# Nanobody substitutions against an SCP2 domain-containing protein

The target is an SCP2 domain-containing protein from Anaerolineae.

Target sequence: MAYTIEGLIAMAPKAFKVDKAKGVDTSIQVNVTGSQAGQWNVVIKDSQVTINKGAHPKPEITVTADTADILAVAEGKLDPTKALLMGKAKISGDMGEATKLMSLFM

Starting nanobody, numbered sequentially along the chain: QVQLQESGGGLVQPGGSLRLSCAASGRTFSTQSMGWFRQAPGKGREFVASINGFSGSTDYTDSVKGRFTISRDNAKNTMYLQMNNLKPEDTATYYCARKKLALPLYEEDLYAHWGQGTQVTVSS

Computed backbone of the complex, before any changes:
Amino acid sequence: MAYTIEGLIAMAPKAFKVDKAKGVDTSIQVNVTGSQAGQWNVVIKDSQVTINKGAHPKPEITVTADTADILAVAEGKLDPTKALLMGKAKISGDMGEATKLMSLFM
Amino acid sequence: QVQLQESGGGLVQPGGSLRLSCAASGRTFSTQSMGWFRQAPGKGREFVASINGFSGSTDYTDSVKGRFTISRDNAKNTMYLQMNNLKPEDTATYYCARKKLALPLYEEDLYAHWGQGTQVTVSS
């Protein structure tokens, strides 16, 4: 099976760690560049996650990353912590919250 | 490509312990996520335990939490499943496999390079 950004988005709600999301209330704009470019937003509230296509009107966090890097992380070929340290993702907003959000899906 | 071989199965009494090994050949798996599944007669193959390739984070199916421990020894290119306080319902063929996707999803079709399995029988 070839993995795509849209395929990963479809699986993400099932991967969401509800037990670790208590008290999390945030919105994340996800901008994907490269071959499968697109925009999605992730809203987390009341231990629930909603993922919508398109832009969030006022996201608390914005993450921008290239298709190839996202797929490499998802396929276990690239360490997500190392990817952040190498600058493969551009993050704006609260970095502590961004780290917390990574743990909810990893 | 990695090739996996399980060993360490056998017959034990309820309450006993076994340690399963999953030896990899061809390539190292020091950064690869791996997992254990089991299949009882007449049932599908079910998830038992997983270890993340980068973080070393582990996850377990509920029925084995507190009794089973997954680990790995990268120098020996081997993953282990320590099984304590074994119960008759743990009787199954145990398989190890490489995880294709790093997400915390444990469906069988997200795994590859399955070993041939090792039998664990828990019986008085």
């Amino acid at each position: 099976m070839a993995y795509t950004i849209e395929g990963l988005i479809a699986m993400a709600p099932k991967a969401f760690k509800v037990d670790k999301a208590k008290g999390v209330d945030t919105s994340i704009q996800v901008n994907v560049t490269g071959s499968q470019a697109g925009q999605w937003n992730v809203v987390i509230k009341d231990s629930q996650v909603t993922i919508n296509k398109g832009a969030h009107p006022k996201p608390e966090i914005t993450v921008t990353a290239d298709t190839a890097d996202i797929l490499a992380v998802a396929e276990g070929k690239l360490d997500p912590t190392k990817a952040l340290l190498m600058g493969k993702a551009k993050i704006s907003g609260d970095m502590g919250e961004a780290t917390k959000l990574m743990s909810l899906f990893m | 490509q990695v090739q996996l071989q399980e060993s360490g199965g056998g017959l034990v009494q309820p309450g006993g312990s076994l340690r399963l090994s999953c030896a990899a050949s061809g390539r190292t798996f020091s950064t690869q996520s791996m997992g254990w599944f089991r299949q009882a007669p007449g049932k599908g193959r079910e998830f038992v335990a997983s270890i993340n390739g980068f973080s070393g984070s582990t996850d377990y199916t509920d029925s084995v939490k507190g009794r089973f421990t997954i680990s790995r020894d990268n120098a020996k290119n081997t993953m282990y499943l320590q099984m304590n306080n074994l119960k008759p319902e743990d009787t199954a063929t145990y398989y190890c496999a490489r995880k294709k996707l790093a997400l915390p999803l444990y469906e069988e079709d997200l795994y590859a390079h399955w070993g041939q399995g090792t039998q664990v029988t828990v019986s008085s």

Every structure and binding outcome here is predicted by computation rather than measured.

## 1. p.Leu101Gln

The predicted outcome of p.Leu101Gln, in the binder's CDR3, is a large loss of binding relative to the starting design. The leucine lies against target Tyr3, Leu8, Met11, Ala74 and Glu75, whereas the glutamine variant cannot be placed reliably on the target. That patch is mostly hydrophobic, so an amide would probably give up water there without finding good hydrogen-bond partners. The starting sequence remains the working design.

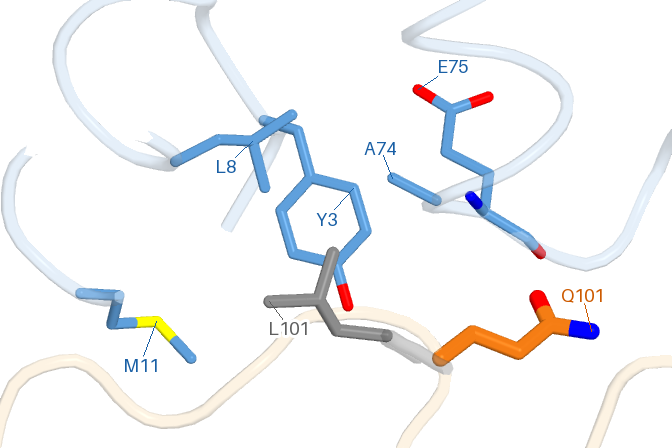
The p.Leu101Gln site, with the old side chain in gray, the new one in orange, and target Tyr3, Leu8, Met11, Ala74 and Glu75 in blue. Throughout, dashed lines are the polar contacts of just the one model drawn; only those that persist from model to model count as bonds in the text.

## 2. p.Phe54Ser

With p.Phe54Ser, in CDR2, predicted binding goes down sharply. The phenylalanine ring rests on the target loop formed by Gly76, Lys77, Leu78 and Asp79; with serine, no convincing complex emerges. A short polar side chain presumably cannot cover the loop as the ring does.

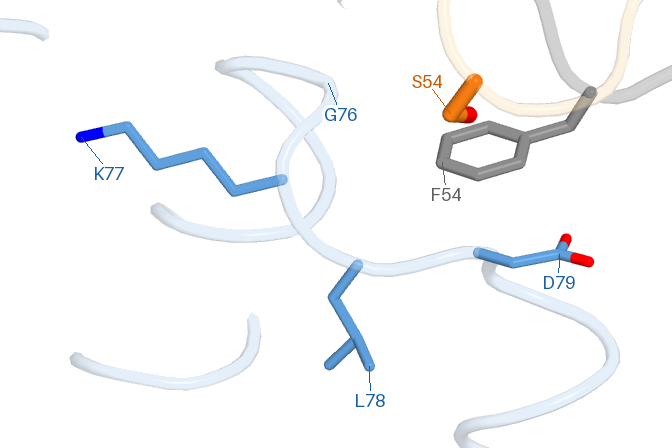
The p.Phe54Ser site beside target Gly76, Lys77, Leu78 and Asp79.

## 3. p.Phe54Gly

The modelled interface after p.Phe54Gly is plausibly far less stable. Glycine leaves no side chain to meet target Gly76 through Asp79, and the binder's position becomes uncertain. Added flexibility in CDR2 may contribute, but the simplest reading of serine and glycine together is that the ring's packing matters.

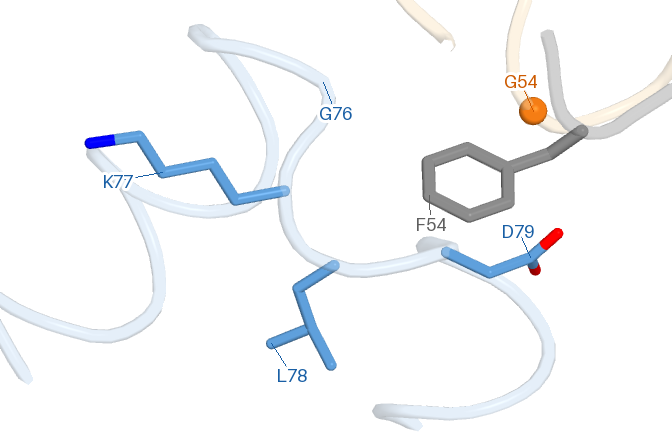
The p.Phe54Gly site with target residues Gly76 through Asp79.

## 4. p.Leu110Ser

For the binder carrying p.Leu110Ser, in CDR3, predicted association is strongly disfavored relative to the working design. The leucine only grazes target Tyr3, yet the serine variant has no dependable binding orientation. So slight a contact does not explain the loss; perhaps the leucine helps support the shape of CDR3.

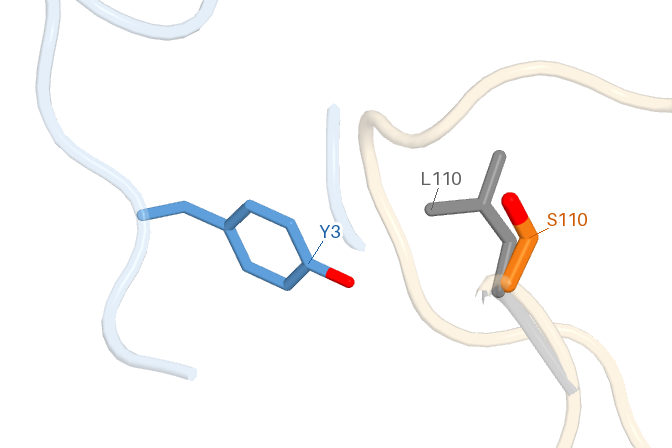
The p.Leu110Ser variant laid onto the working design's pose, with target Tyr3.

## 5. p.Ala102Trp

The computed outcome of p.Ala102Trp, in CDR3, is a large loss of binding. The alanine forms a backbone-to-backbone hydrogen bond with target Ala74, while tryptophan leaves the complex poorly defined. Such a bond brings the main chains close together, and a broad, rigid indole probably cannot fit alongside them.

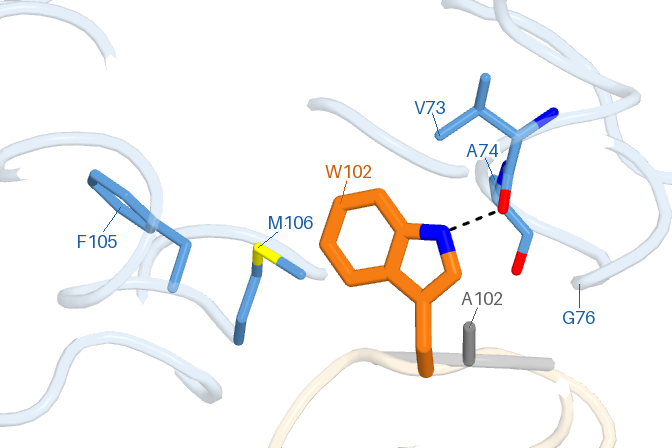
The p.Ala102Trp site among target Val73, Ala74, Gly76, Phe105 and Met106.

## 6. p.Ala102Met

With p.Ala102Met, predicted binding stays about where it is. Methionine keeps the backbone hydrogen bond to target Ala74 and adds packing against Ala74 and Gly76. Nearby, binder Leu103 gains contact with target Ala15, while binder Leu101 loses contact with target Glu75.

A flexible side chain can apparently find room where tryptophan cannot, but the exchange of contacts brings no clear advantage. The working design keeps alanine.

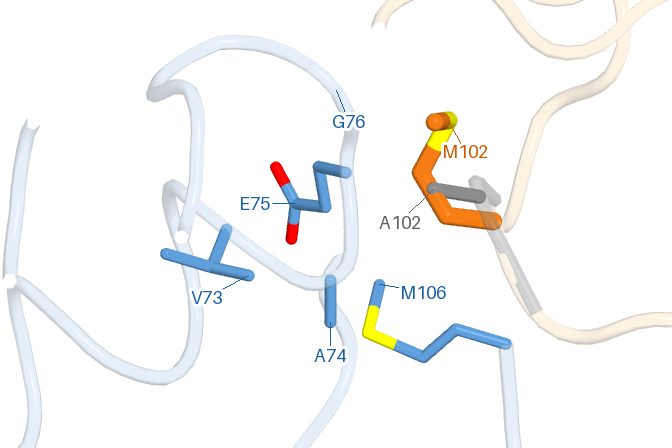
The p.Ala102Met site with target Val73, Ala74, Glu75, Gly76 and Met106.

## 7. p.Phe54Tyr

The modelled interface after p.Phe54Tyr is plausibly more stable. Where phenylalanine simply packs against target Gly76 through Asp79, tyrosine hydrogen-bonds to the backbone of target Val73, Gly76 and Leu78. Its packing no longer includes target Lys77 but extends to Val73, Pro80 and Met106. In CDR1, binder Thr31 and Gln32 gain hydrogen bonds to the backbone of target Gly76 and Glu75, respectively, and binder Leu103 now touches target Met11.

The likely advantage is that tyrosine preserves the ring while adding a hydroxyl suited to the target's accessible main-chain groups. This variant becomes the working design.

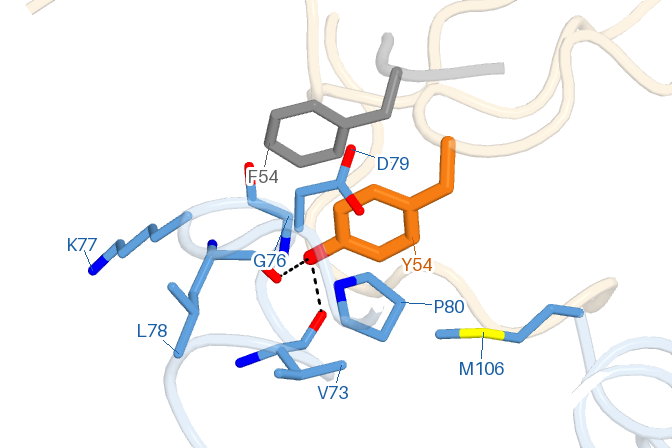
The p.Phe54Tyr site with target Val73, Gly76 through Pro80, and Met106.

## 8. p.Asn52Val

For the binder carrying p.Asn52Val, in CDR2, association is predicted to be strongly disfavored. The asparagine makes only glancing contact with target Met106, but with valine there is no trustworthy placement of the binder. Direct contacts do not account for this. Asparagine often stabilizes turns, so a nonpolar, branched replacement might disturb the loop that presents binder Tyr54.

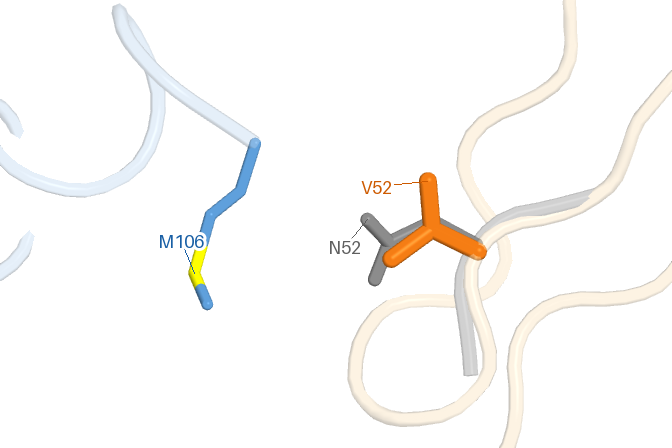
The p.Asn52Val variant superimposed on the working design's pose, with target Met106.

## 9. p.Leu101Phe

The expected outcome of p.Leu101Phe is a large loss of binding. Leucine's fit against target Tyr3, Leu8, Met11, Ala74 and Glu75 gives way to an uncertain arrangement of the two proteins. Since phenylalanine is also hydrophobic, this result and the glutamine variant together suggest that the site needs leucine's size and shape as well as its nonpolar character.

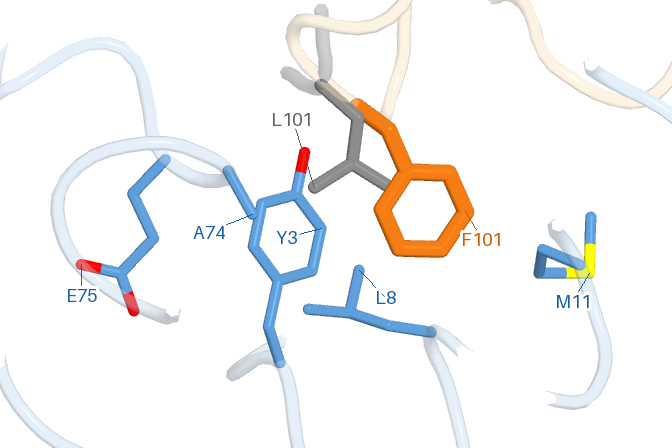
The p.Leu101Phe site against target Tyr3, Leu8, Met11, Ala74 and Glu75.

## 10. p.Pro104Ala

With p.Pro104Ala, in CDR3, predicted binding goes up substantially. Proline contacts target Ala15, Lys17, Phe105 and Met106. Alanine retains the packing against Ala15 and Met106 and forms a backbone-to-backbone hydrogen bond with target Phe105. Binder Ala102 also picks up target Met106, and binder Leu103 exchanges target Met11 for Phe105.

Proline has no amide hydrogen to donate, so alanine probably helps by supplying one while remaining small enough to sit close to the target. Releasing the ring's constraint may also let its neighbors settle. The working design now carries both p.Phe54Tyr and p.Pro104Ala.

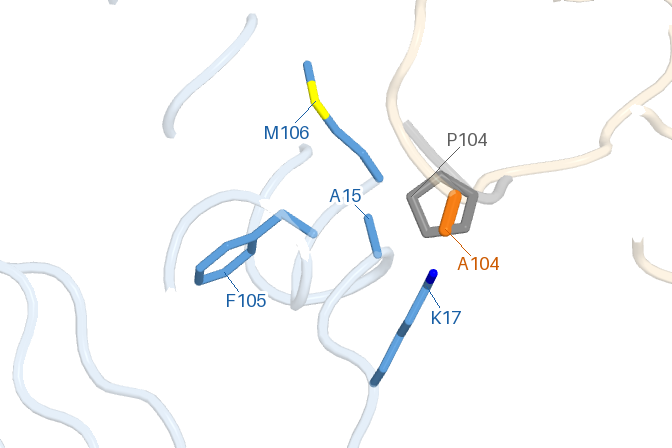
The p.Pro104Ala site with target Ala15, Lys17, Phe105 and Met106.

## 11. p.Leu105Tyr

After p.Leu105Tyr, in the binder's CDR3, the computed interface is plausibly less stable. Leucine lies along a target helix at Met11, Lys14 and Ala15; tyrosine keeps Met11 and Lys14 but loses Ala15. Binder Leu103 and Leu110 gain contact with target Met11, while binder Ala102 loses target Met106 and binder Leu103 loses target Phe105. The larger ring seems to shift CDR3 packing away from the target's C-terminal end, and leucine is retained.

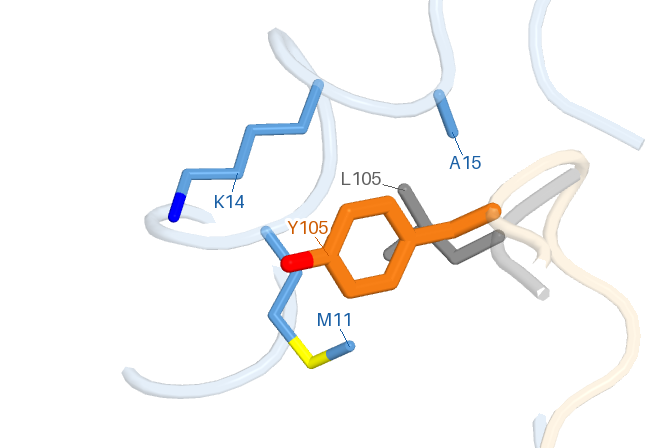
The binder's p.Leu105Tyr site beside target Met11, Lys14 and Ala15.

## 12. p.Leu105His

For the binder carrying p.Leu105His, modelled association is heavily disfavored relative to the working design. Leucine covers target Met11, Lys14 and Ala15, whereas histidine yields no well-defined complex. A polar imidazole is probably a poor match for the methionine, the alanine and the aliphatic stem of the lysine.

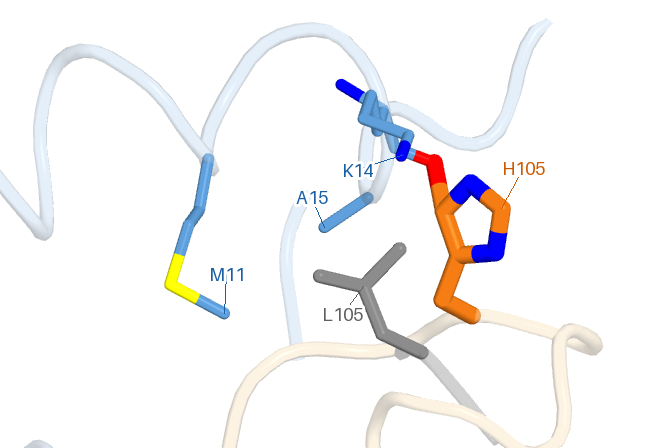
The binder's p.Leu105His site with target Met11, Lys14 and Ala15.

## 13. p.Leu105Arg

The predicted outcome of p.Leu105Arg is a large loss of binding. Arginine gives up leucine's contacts with target Met11 and Lys14, lying instead against Ala15 and Lys17 and hydrogen-bonding to the Phe16 backbone. Binder Ser57 and Thr58 gain hydrogen bonds to target Lys20, and binder Lys65 forms a salt bridge with target Asp19.

Meanwhile, binder Thr31 loses its hydrogen bond to target Gly76, and binder Tyr54 loses both its bond and its packing with target Val73. The nanobody appears to shift, acquiring polar contacts that do not make up for those it leaves behind.

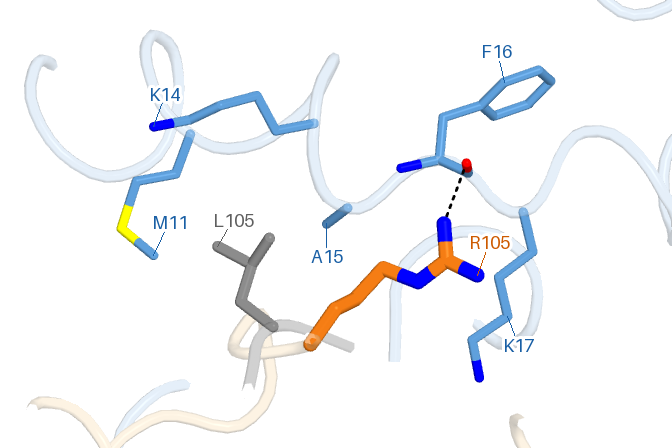
The binder's p.Leu105Arg site with target Met11, Lys14, Ala15, Phe16 and Lys17.

## 14. p.Leu103Pro

With p.Leu103Pro, in CDR3, expected binding falls steeply. The leucine touches target Ala15 and Phe105, while the proline variant finds no reliable seat on the target. The flanking binder residues, Ala102 and Ala104, both make main-chain hydrogen bonds across the interface, so proline may distort that stretch as well as removing leucine's packing.

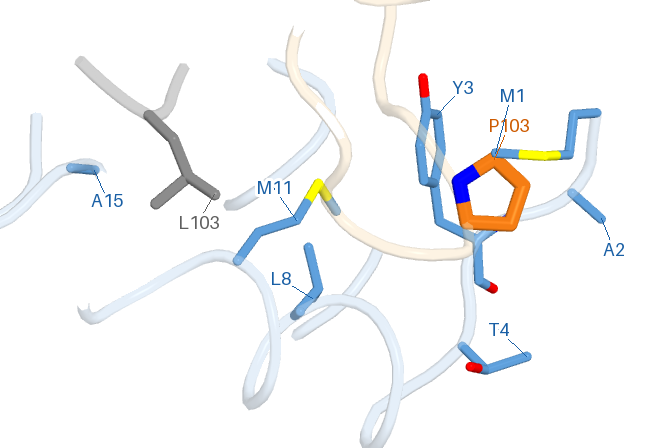
The p.Leu103Pro variant laid onto the working design's pose, with target residues including Tyr3, Leu8, Met11 and Ala15.

## 15. p.Tyr54Leu

The predicted interface after p.Tyr54Leu is plausibly much less stable. In the working design, the tyrosine hydrogen-bonds to the backbone of target Val73, Gly76, Lys77 and Leu78 and packs broadly over that region, reaching Pro80 and Met106. Leucine retains only the contact with target Pro80. Hydrophobicity alone seems insufficient here, consistent with the need for a ring suggested by serine and glycine.

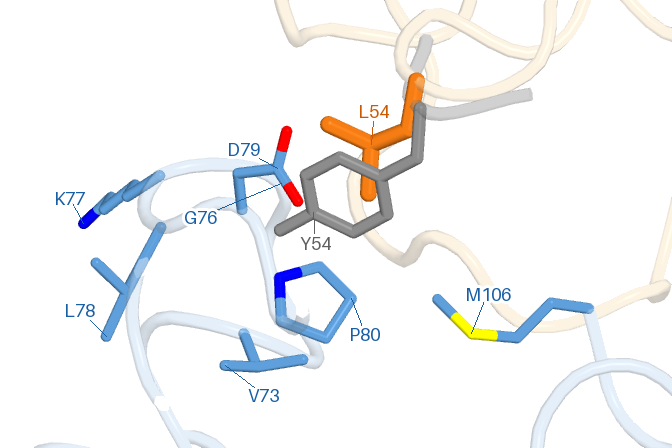
The p.Tyr54Leu site with target Val73, Gly76 through Pro80, and Met106.

## 16. p.Ala104Trp

For the binder carrying p.Ala104Trp, computed association is strongly disfavored. Tryptophan keeps alanine's backbone hydrogen bond to target Phe105 and its contact with Ala15, loses target Met106, and adds packing against target Leu8, Met11, Ala12 and Phe105.

The contacts alone do not explain so large a loss. The indole may crowd a surface already used by binder Leu101 and Leu105, which would mean that the backbone bond pays off only when the side chain also fits.

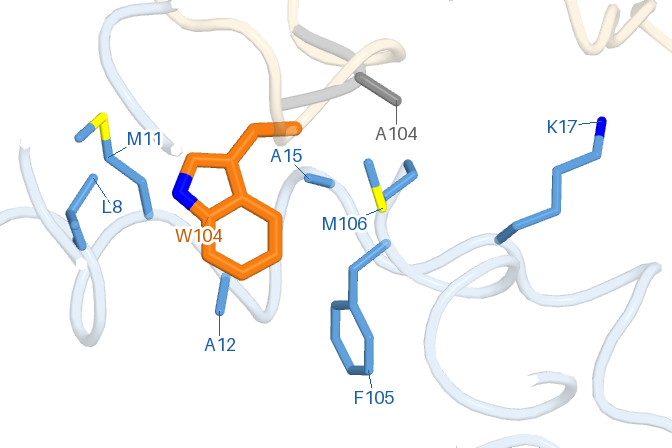
The p.Ala104Trp site among target Leu8, Met11, Ala12, Ala15, Lys17, Phe105 and Met106.

## 17. p.Lys100Tyr

The modelled outcome of p.Lys100Tyr, in CDR3, is a large loss of binding. Both side chains rest against target Tyr3, so the visible differences lie elsewhere. Binder Tyr54 loses its hydrogen bond to the backbone of target Lys77, binder Leu101 loses target Glu75, and binder Ala102 loses target Met106. Accommodating the ring may displace the binder slightly, though the cause is uncertain. The working design keeps lysine.

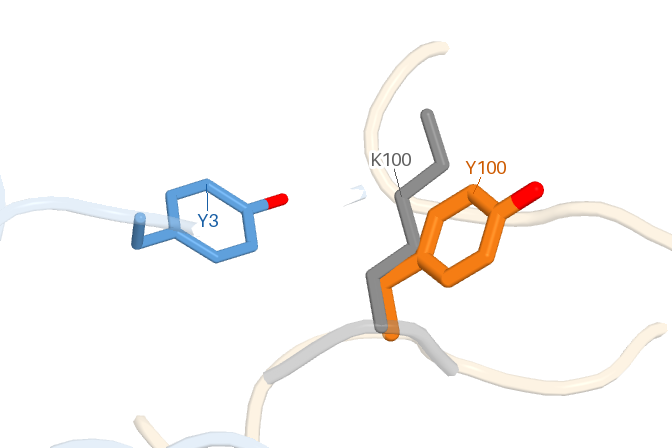
The p.Lys100Tyr site beside target Tyr3.

## The resulting design and what the target favors

The best design overall carries p.Phe54Tyr and p.Pro104Ala. It is predicted to bind far better than the starting nanobody, with a confidently modelled interface.

Final sequence: QVQLQESGGGLVQPGGSLRLSCAASGRTFSTQSMGWFRQAPGKGREFVASINGYSGSTDYTDSVKGRFTISRDNAKNTMYLQMNNLKPEDTATYYCARKKLALALYEEDLYAHWGQGTQVTVSS

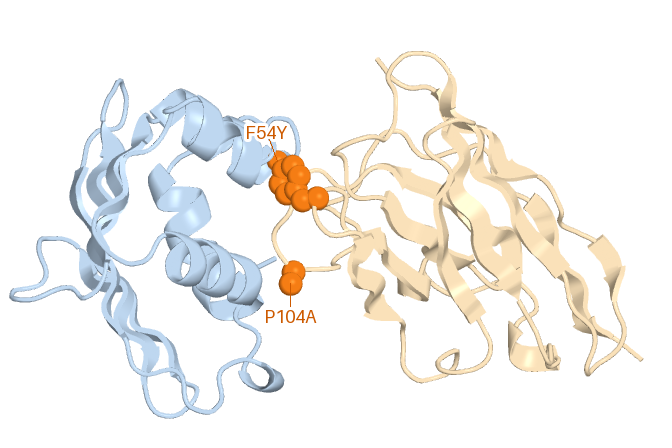
The whole final complex, with the target in pale blue, the binder in pale orange, and the side chains from p.Phe54Tyr and p.Pro104Ala as orange spheres.

The predictions favor a binder that combines hydrogen bonds to the target's backbone with closely fitted nonpolar packing. At binder position 54 they favor an aromatic ring, preferably tyrosine, which both covers and bonds to the target's Val73 to Pro80 region. Binder Thr31 and Gln32 also bond to the backbone of target Gly76 in the final model, although neither is tested by substitution.

CDR3 carries the rest of the interface. Leucine is favored at binder positions 101 and 105, on the hydrophobic surface around target Met11, over every polar or aromatic replacement tried. Binder positions 102 and 104 bond through their main chains to target Ala74 and Phe105: alanine suits both, and methionine is tolerated at 102. Between them, binder Leu103 adds packing against target Ala15 and Phe105.

The predictions argue against proline at binder positions 103 and 104, tryptophan at 102 and 104, and tyrosine in place of Lys100. They also favor keeping binder Asn52 and Leu110, despite how little these touch the target. Extra contacts do not by themselves improve predicted binding, particularly when they come at the expense of the existing fit around binder Tyr54 and CDR3.